Scientist: The target is a nitroreductase from Actinomycetes, and the binder is a 65-residue minibinder.

Target sequence: MSGPPAAARQFNRVAIRLAGHRWFPLWAVVHHRGRRSGTEYTTPVAVIATDSTFVIGLPWGRGTDWVRNVRAAGGCTVLWKGAAHECTEPTFVGKDVALAAANGMIRRVLERQDFSGGFLQLTHRPAP

Starting binder: SNEEDLKGFRKNPEGKELLKEFFKVADKLIAILKKKAAKGSKKAKKALNFYQYKRAEVYEAFIKQ

Here is the predicted structure of the unmutated complex.
């Protein structure tokens, strides 16, 4: 593996404890399934939530396993603020969509950052 | 609201310790990515910007408040 895989794994182990927590709205957990194995995986992500969408930054680009799995399935389950959300319509979007979804301090921080990897938008509803 | 949720998290001693560990691991990852970006890795440069953003979100929410 090239890059910082050990440090990234360490970060993810901490991030998963924050992501999806009832009181931690900045991050969510994407539940996705491997296309060949059928194995279920979880991936912590930074999220910008609106009433109907999640906009998720793609720091490793569009070709990561989780993105491929979500697109192949046409959706995924996202754990956000302690609740599962069934998501559909995975769509690649630009920074303009992320900025429109963001509020306040998050918008200001986002405006200063380069997100050339883009964003994945998901349409969501609360799980039954 | 986000502010109410974050206040609940900050009052929890376990939450405070988790935030300390978050900054420790985030700074470690950012340092590694800075070295790789300085060596010309475009992938590391893009990732660096993103993880710096994630760190800044948490810092603004919990440290500067």
């Amino acid at each position: 593996m090239s890059g910082p895989p050990a440090a990234a794994r360490q970060f993810n182990r901490v991030a998963i404890r924050l992501a999806g927590h009832r009181w931690f709205p900045l991050w969510a957990v994407v539940h996705h399934r491997g296309r060949r194995s059928g194995t279920e995986y979880t991936t912590p992500v930074a999220v910008i939530a609106t009433d109907s969408t999640f906009v998720i930054g793609l720091p490793w680009g569009r070709g990561t396993d989780w993105v491929r799995n979500v697109r192949a399935a046409g959706g995924c389950t996202v754990l956000w603020k302690g609740a599962a959300h069934e998501c559909t319509e995975p769509t690649f979007v630009g920074k303009d969509v992320a900025l429109a979804a963001a509020n306040g301090m998050i918008r200001r921080v986002l405006e200063r950052q380069d997100f050339s990897g883009g964003f994945l938008q998901l349409t969501h509803r609360p799980a039954p | 609201s986000n502010e109410e949720d974050l206040k609940g998290f900050r009052k929890n001693p376990e939450g405070k310790e988790l935030l300390k560990e978050f900054f420790k691991v985030a700074d470690k990852l950012i340092a590694i990515l800075k070295k790789k970006a300085a060596k010309g890795s475009k992938k590391a440069k893009k990732a660096l910007n993103f993880y710096q953003y994630k760190r800044a979100e948490v810092y603004e929410a919990f440290i500067k408040q």

Where does the binder sit?

Colleague: Its three helices cover a largely hydrophobic site, including target F11, V14 and L18 on a helix, W23, F24 and P25 in a loop, and W27 on a strand. All structures and binding outcomes here are computed, with no experimental support.

Scientist: Is the binder mutant K46→N better, worse or the same as its parent, the starting design?

Colleague: The same, as predicted. The lysine on helix 3 touches target S116, while asparagine finds no lasting partner, so that contact seems dispensable. The parent changes only when a mutant improves on it.

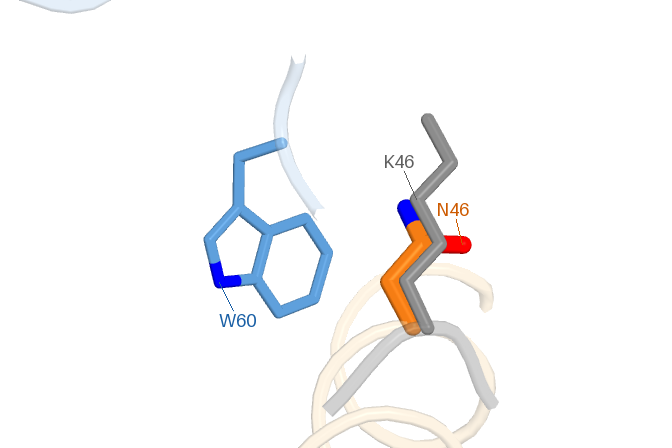
K46→N, with the old binder overlaid on the new pose, shows the old side chain in gray, the new in orange and target W60 in blue. Each close-up shows one of several predicted models, with close polar atoms joined by dashes; a bond that most other predictions lack is treated as absent in the text.

Scientist: Is K43→D worse at binding than the parent?

Colleague: No, it is predicted to be equivalent. Lysine rests against target W60, and the shorter aspartate makes no steady contact. Even reversing the charge here has no evident cost.

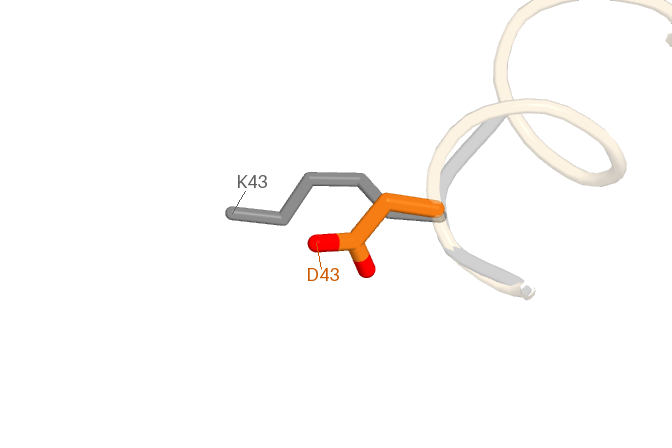
K43→D is shown with the old binder overlaid on the new pose and no target residue close enough to draw.

Scientist: Does D5→W make the association less stable?

Colleague: No, modelled stability is about the same. The aspartate on helix 1 touches target W23 and forms a salt bridge with K81. Tryptophan lies against target R22, W23 and K81, perhaps making up for the lost bridge with its broad ring.

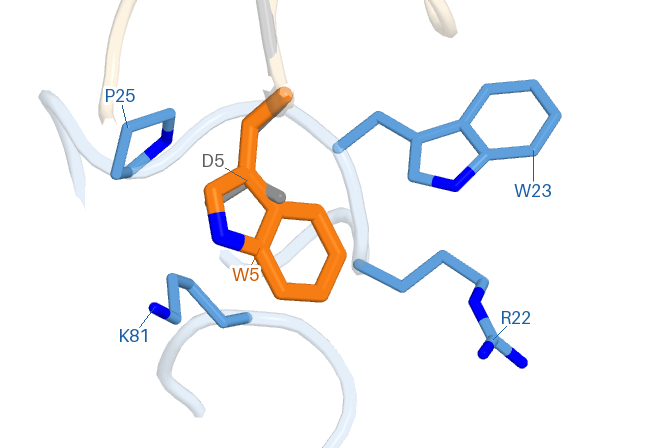
D5→W is shown with target R22, W23, P25 and K81.

Scientist: What does N49→G do to affinity?

Colleague: It has no discernible predicted effect. Asparagine on helix 3 meets target D114, whereas glycine only grazes target Q113. The side chain apparently contributes little.

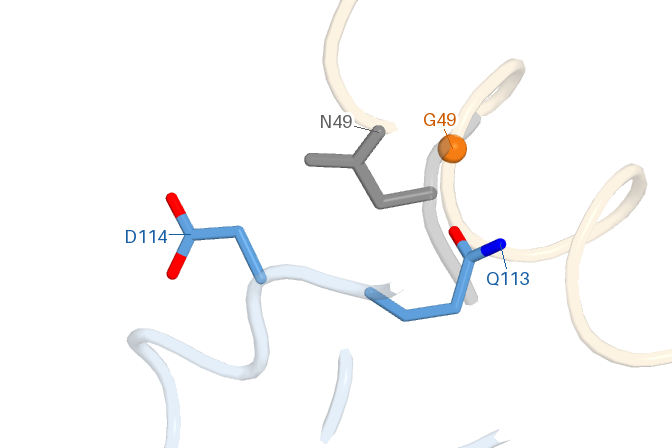
N49→G appears beside target Q113 and D114.

Scientist: Does N12→D weaken or strengthen binding?

Colleague: It strengthens predicted binding, and this mutant becomes the parent. The loop asparagine has no steady partner, while aspartate brushes target H21, and binder D5 gains packing against target K81. A carboxylate may suit the neighbouring histidine, though so light a contact is only a partial explanation.

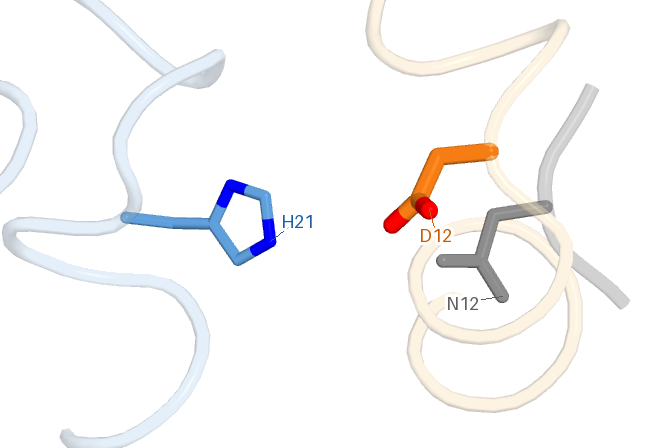
N12→D is shown with target H21.

Scientist: Is K54→N better, worse or the same as this new parent?

Colleague: The same, by prediction. Lysine on helix 3 lies against target W27, and asparagine touches both F11 and W27. Elsewhere, binder E14 gains a salt bridge with target R17, while binder L6 loses target P25 and M105. Such shifts may cancel out.

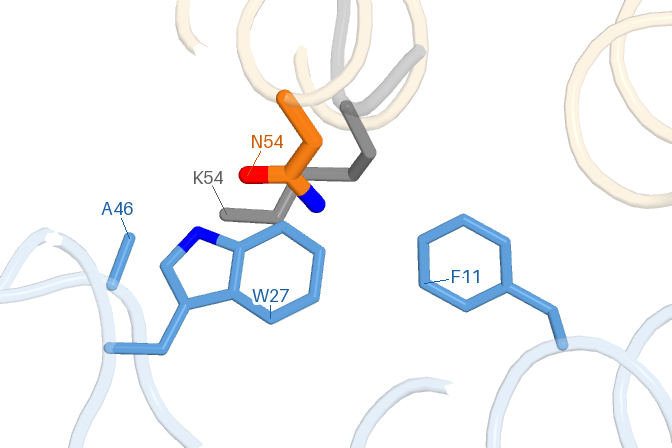
K54→N appears with target F11, W27 and A46.

Scientist: Is K54→Q worse than the parent?

Colleague: No, its computed binding is equivalent. Glutamine also meets target F11 and W27. Binder N49 gains a hydrogen bond to the backbone of target D114, and binder E21 loses its salt bridge with target R17. Both amides suggest that position 54 needs no positive charge.

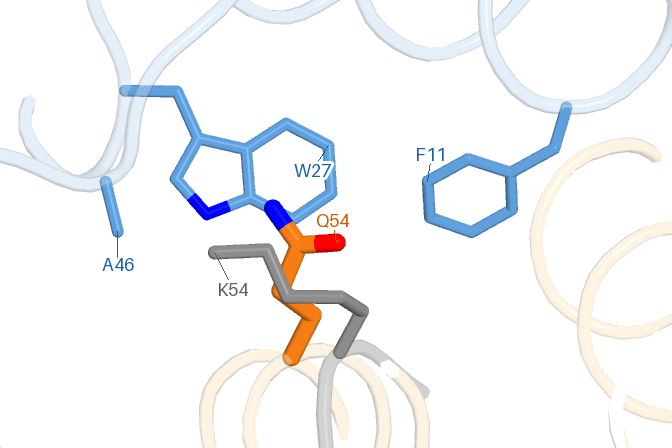
K54→Q is shown with target F11, W27 and A46.

Scientist: Does E57→Q destabilize the association?

Colleague: No, predicted stability holds. Glutamate and glutamine on helix 3 both hydrogen-bond to target W27, so an acceptor for the indole NH may be enough, charged or not. Binder D5 loses its packing against target K81 without evident cost.

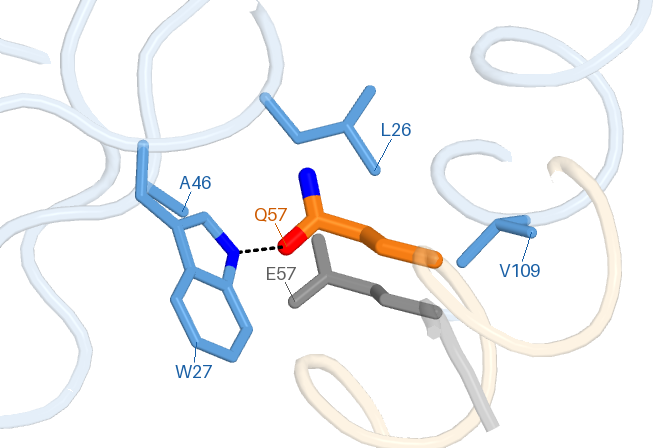
E57→Q appears among target L26, W27, A46 and V109.

Scientist: How does L18→F affect affinity?

Colleague: Predicted affinity decreases. Either side chain on helix 2 contacts target R17 and L18, but with phenylalanine, binder F9 loses contact with target F24. The larger, rigid ring may disturb the neighbouring hydrophobic fit.

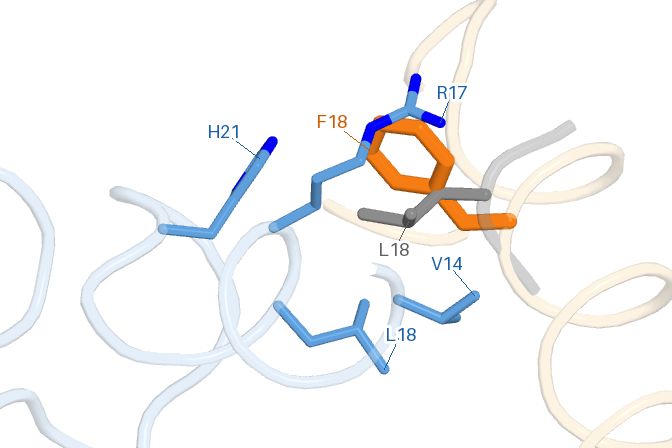
Binder L18→F is shown with target V14, R17, L18 and H21.

Scientist: Does D5→S weaken or strengthen binding?

Colleague: Neither; modelled binding is steady. In this parent, aspartate touches target P25 and forms the salt bridge with K81. Serine instead touches target W23 and hydrogen-bonds to K81, plausibly a sufficient replacement. Binder E60 and A61 also pick up target V109 and M105, respectively.

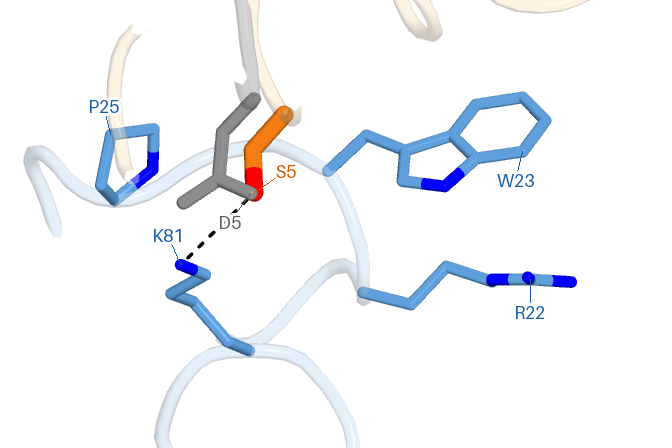
D5→S appears with target R22, W23, P25 and K81.

Scientist: And is D5→I better, worse or the same?

Colleague: Worse, in the prediction. Isoleucine contacts target W23, P25 and K81 but offers the lysine no polar partner. Lost charge alone cannot explain this, since serine and tryptophan are tolerated. Perhaps isoleucine falls short because it has neither a hydrogen-bonding group nor a broad ring to compensate.

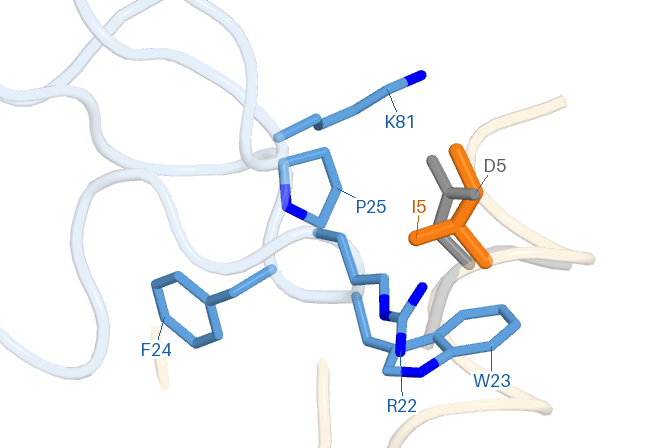
D5→I is shown with target R22, W23, F24, P25 and K81.

Scientist: Does A44→Y bind worse than the parent?

Colleague: No, it is expected to bind equally well. Alanine on helix 3 has no lasting target contact, and tyrosine reaches target P4. Touching that end of the target chain seems to add little.

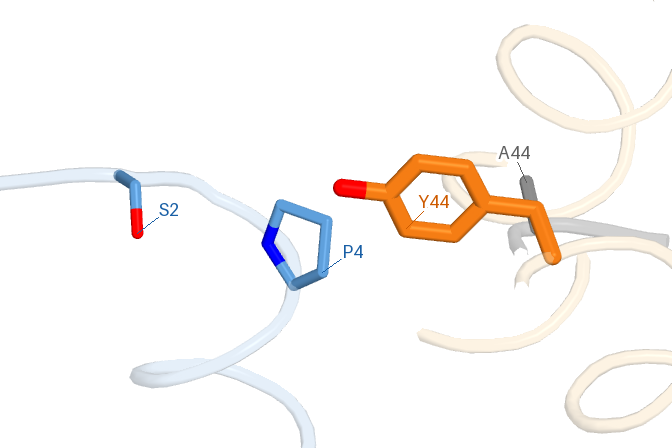
A44→Y appears beside target S2 and P4.

Scientist: Does N2→E make the complex less stable?

Colleague: No, computed stability is about the same. Glutamate on helix 1 keeps asparagine's contact with target P25, adds M105 and I106, and hydrogen-bonds to N103. The contacts don't explain why this brings no benefit.

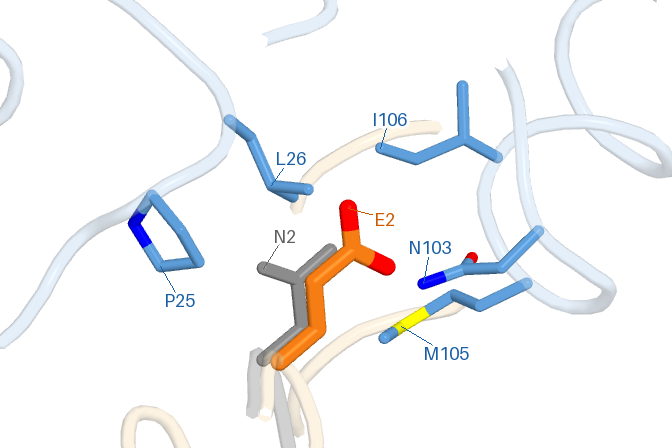
N2→E is shown with target P25, L26, N103, M105 and I106.

Scientist: What is the effect of Y53→W on affinity?

Colleague: None is discernible in the prediction. Tyrosine on helix 3 leans on target Q113, and tryptophan also reaches target P59 and F115, while binder A61 gains target M105. More aromatic surface here goes unrewarded.

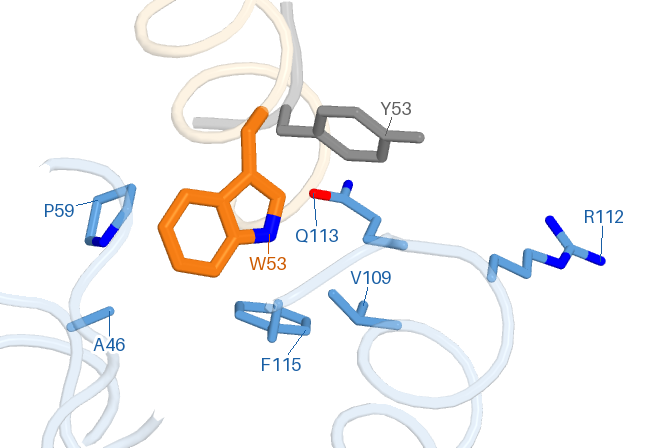
Y53→W appears with target residues including P59, Q113 and F115.

Scientist: Does Y51→M weaken or strengthen binding?

Colleague: It weakens predicted binding. Both side chains on helix 3 touch target F11, and binder E60 even gains target V109, so the contacts alone don't account for it. A rigid aromatic ring may fit against that phenylalanine better than flexible methionine does.

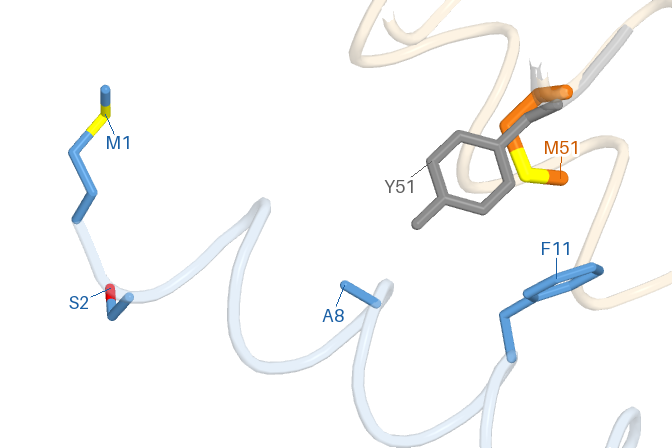
Y51→M is shown with target M1, S2, A8 and F11.

Scientist: Is G8→K better, worse or the same as the parent?

Colleague: Better, as modelled, so K8 joins D12 in the parent. Glycine only skims target W23, whereas lysine lies against it. Its long chain can cover the indole, and replacing glycine may also steady helix 1.

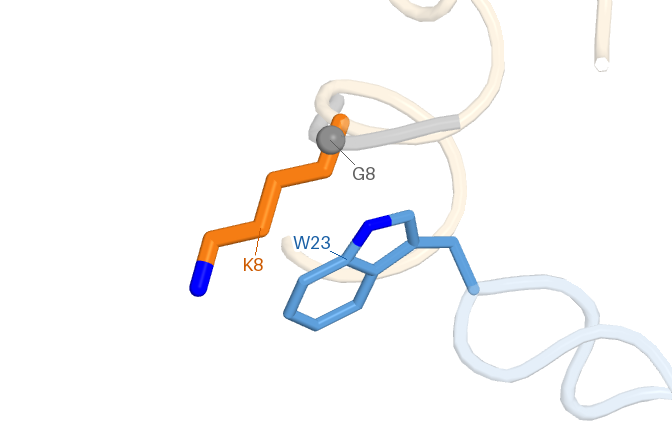
G8→K appears beside target W23.

Scientist: Is L29→V worse than that parent?

Colleague: No, predicted binding is equivalent. Leucine on helix 2 reaches target A7, A8 and F11, while the shorter valine keeps only A7. Binder V25 also loses target V14, so this patch seems to tolerate some loosening.

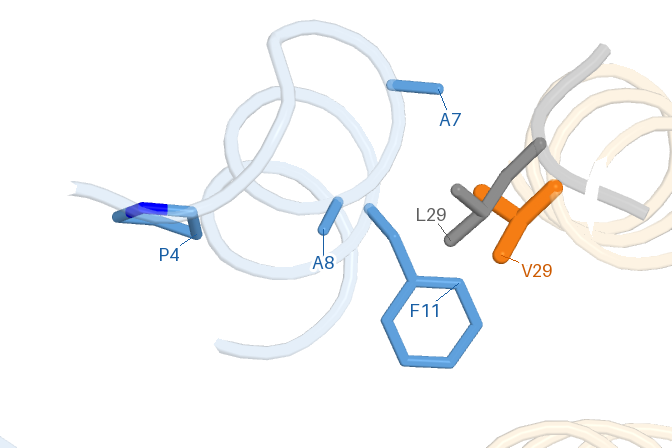
L29→V is shown with target P4, A7, A8 and F11.

Scientist: Does E57→W make the association less stable?

Colleague: Yes, it is predicted to become less stable. Tryptophan trades the hydrogen bond to target W27 for one to the L26 backbone, and touches target L26, W27, A46, I48, I106, V109, L110 and F115. Meanwhile, binder K64 comes near the like-charged target R112, and binder V25 loses target V14. Since glutamine is tolerated, the bulk or the lost bond to the indole may be responsible.

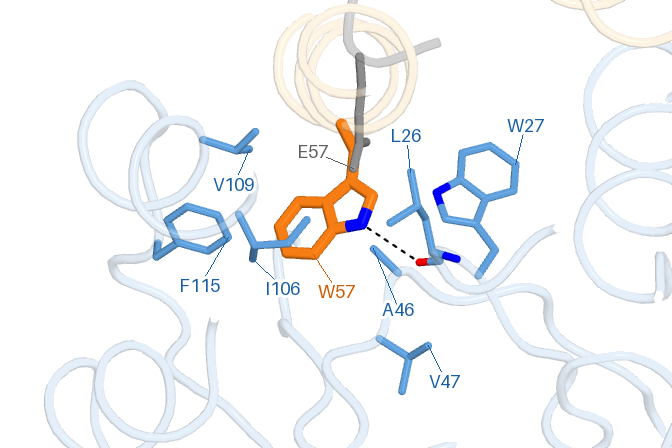
E57→W appears among target L26, W27, A46, V47, I106, V109 and F115.

Scientist: How does Y53→N affect affinity?

Colleague: Predicted affinity increases, and the substitution is kept. Asparagine retains tyrosine's contact with target Q113, while binder E57 now touches target V109 and hydrogen-bonds to Q113. The smaller side chain may give that glutamate, a helical turn away, room that neither tyrosine nor tryptophan allows.

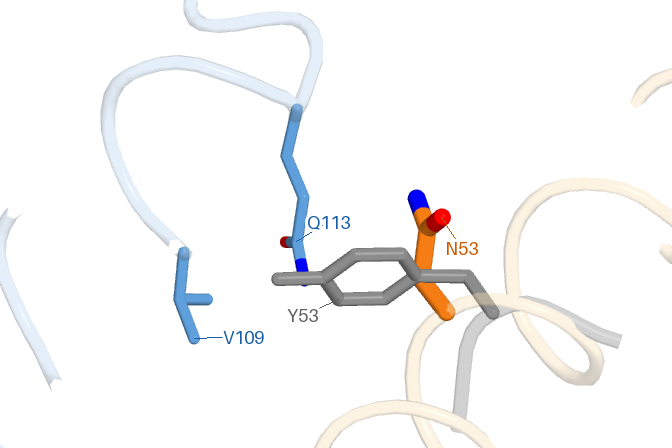
Y53→N is shown with target V109 and Q113.

Scientist: Which design is best overall?

Colleague: The one carrying G8→K + N12→D + Y53→N. Its predicted binding is far better than the start's, and its interface is modelled with confidence, with binder D12 now hydrogen-bonded to target H21.

Final binder: SNEEDLKKFRKDPEGKELLKEFFKVADKLIAILKKKAAKGSKKAKKALNFYQNKRAEVYEAFIKQ

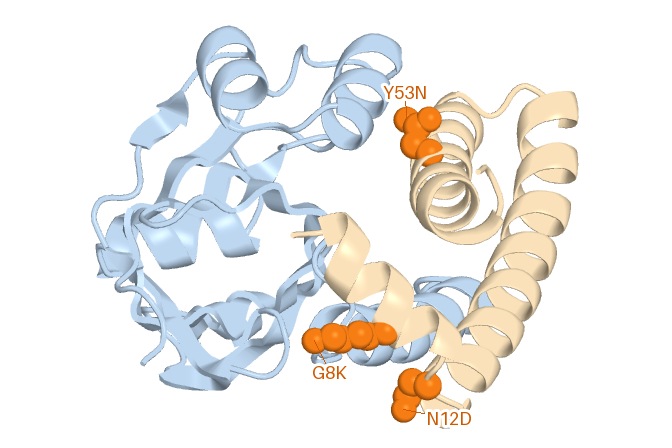
The whole final complex shows the target in pale blue and the binder in pale orange, with the side chains from G8→K + N12→D + Y53→N as orange spheres.

Scientist: So what does this target want from a binder?

Colleague: The predictions favor a hydrophobic centre with well-placed polar partners. Binder F9, L18, F22, V25, Y51 and V58 cover the surface formed by target F11, V14, L18, W23, F24 and W27. Of those binder positions, only 18 and 51 are varied, preferring leucine to phenylalanine and tyrosine to methionine, respectively.

Around that centre, they favor lysine at binder position 8 against target W23, aspartate at 12 for target H21, and a small asparagine at 53 beside target Q113. Binder position 57 suits a hydrogen-bond acceptor for target W27, and position 5 takes aspartate, serine or tryptophan beside target K81.

They argue against isoleucine at binder position 5, bulky rings at 18 or 57, and giving up the tyrosine at 51. Extra contacts alone, as at binder positions 2 and 44, bring no predicted gain.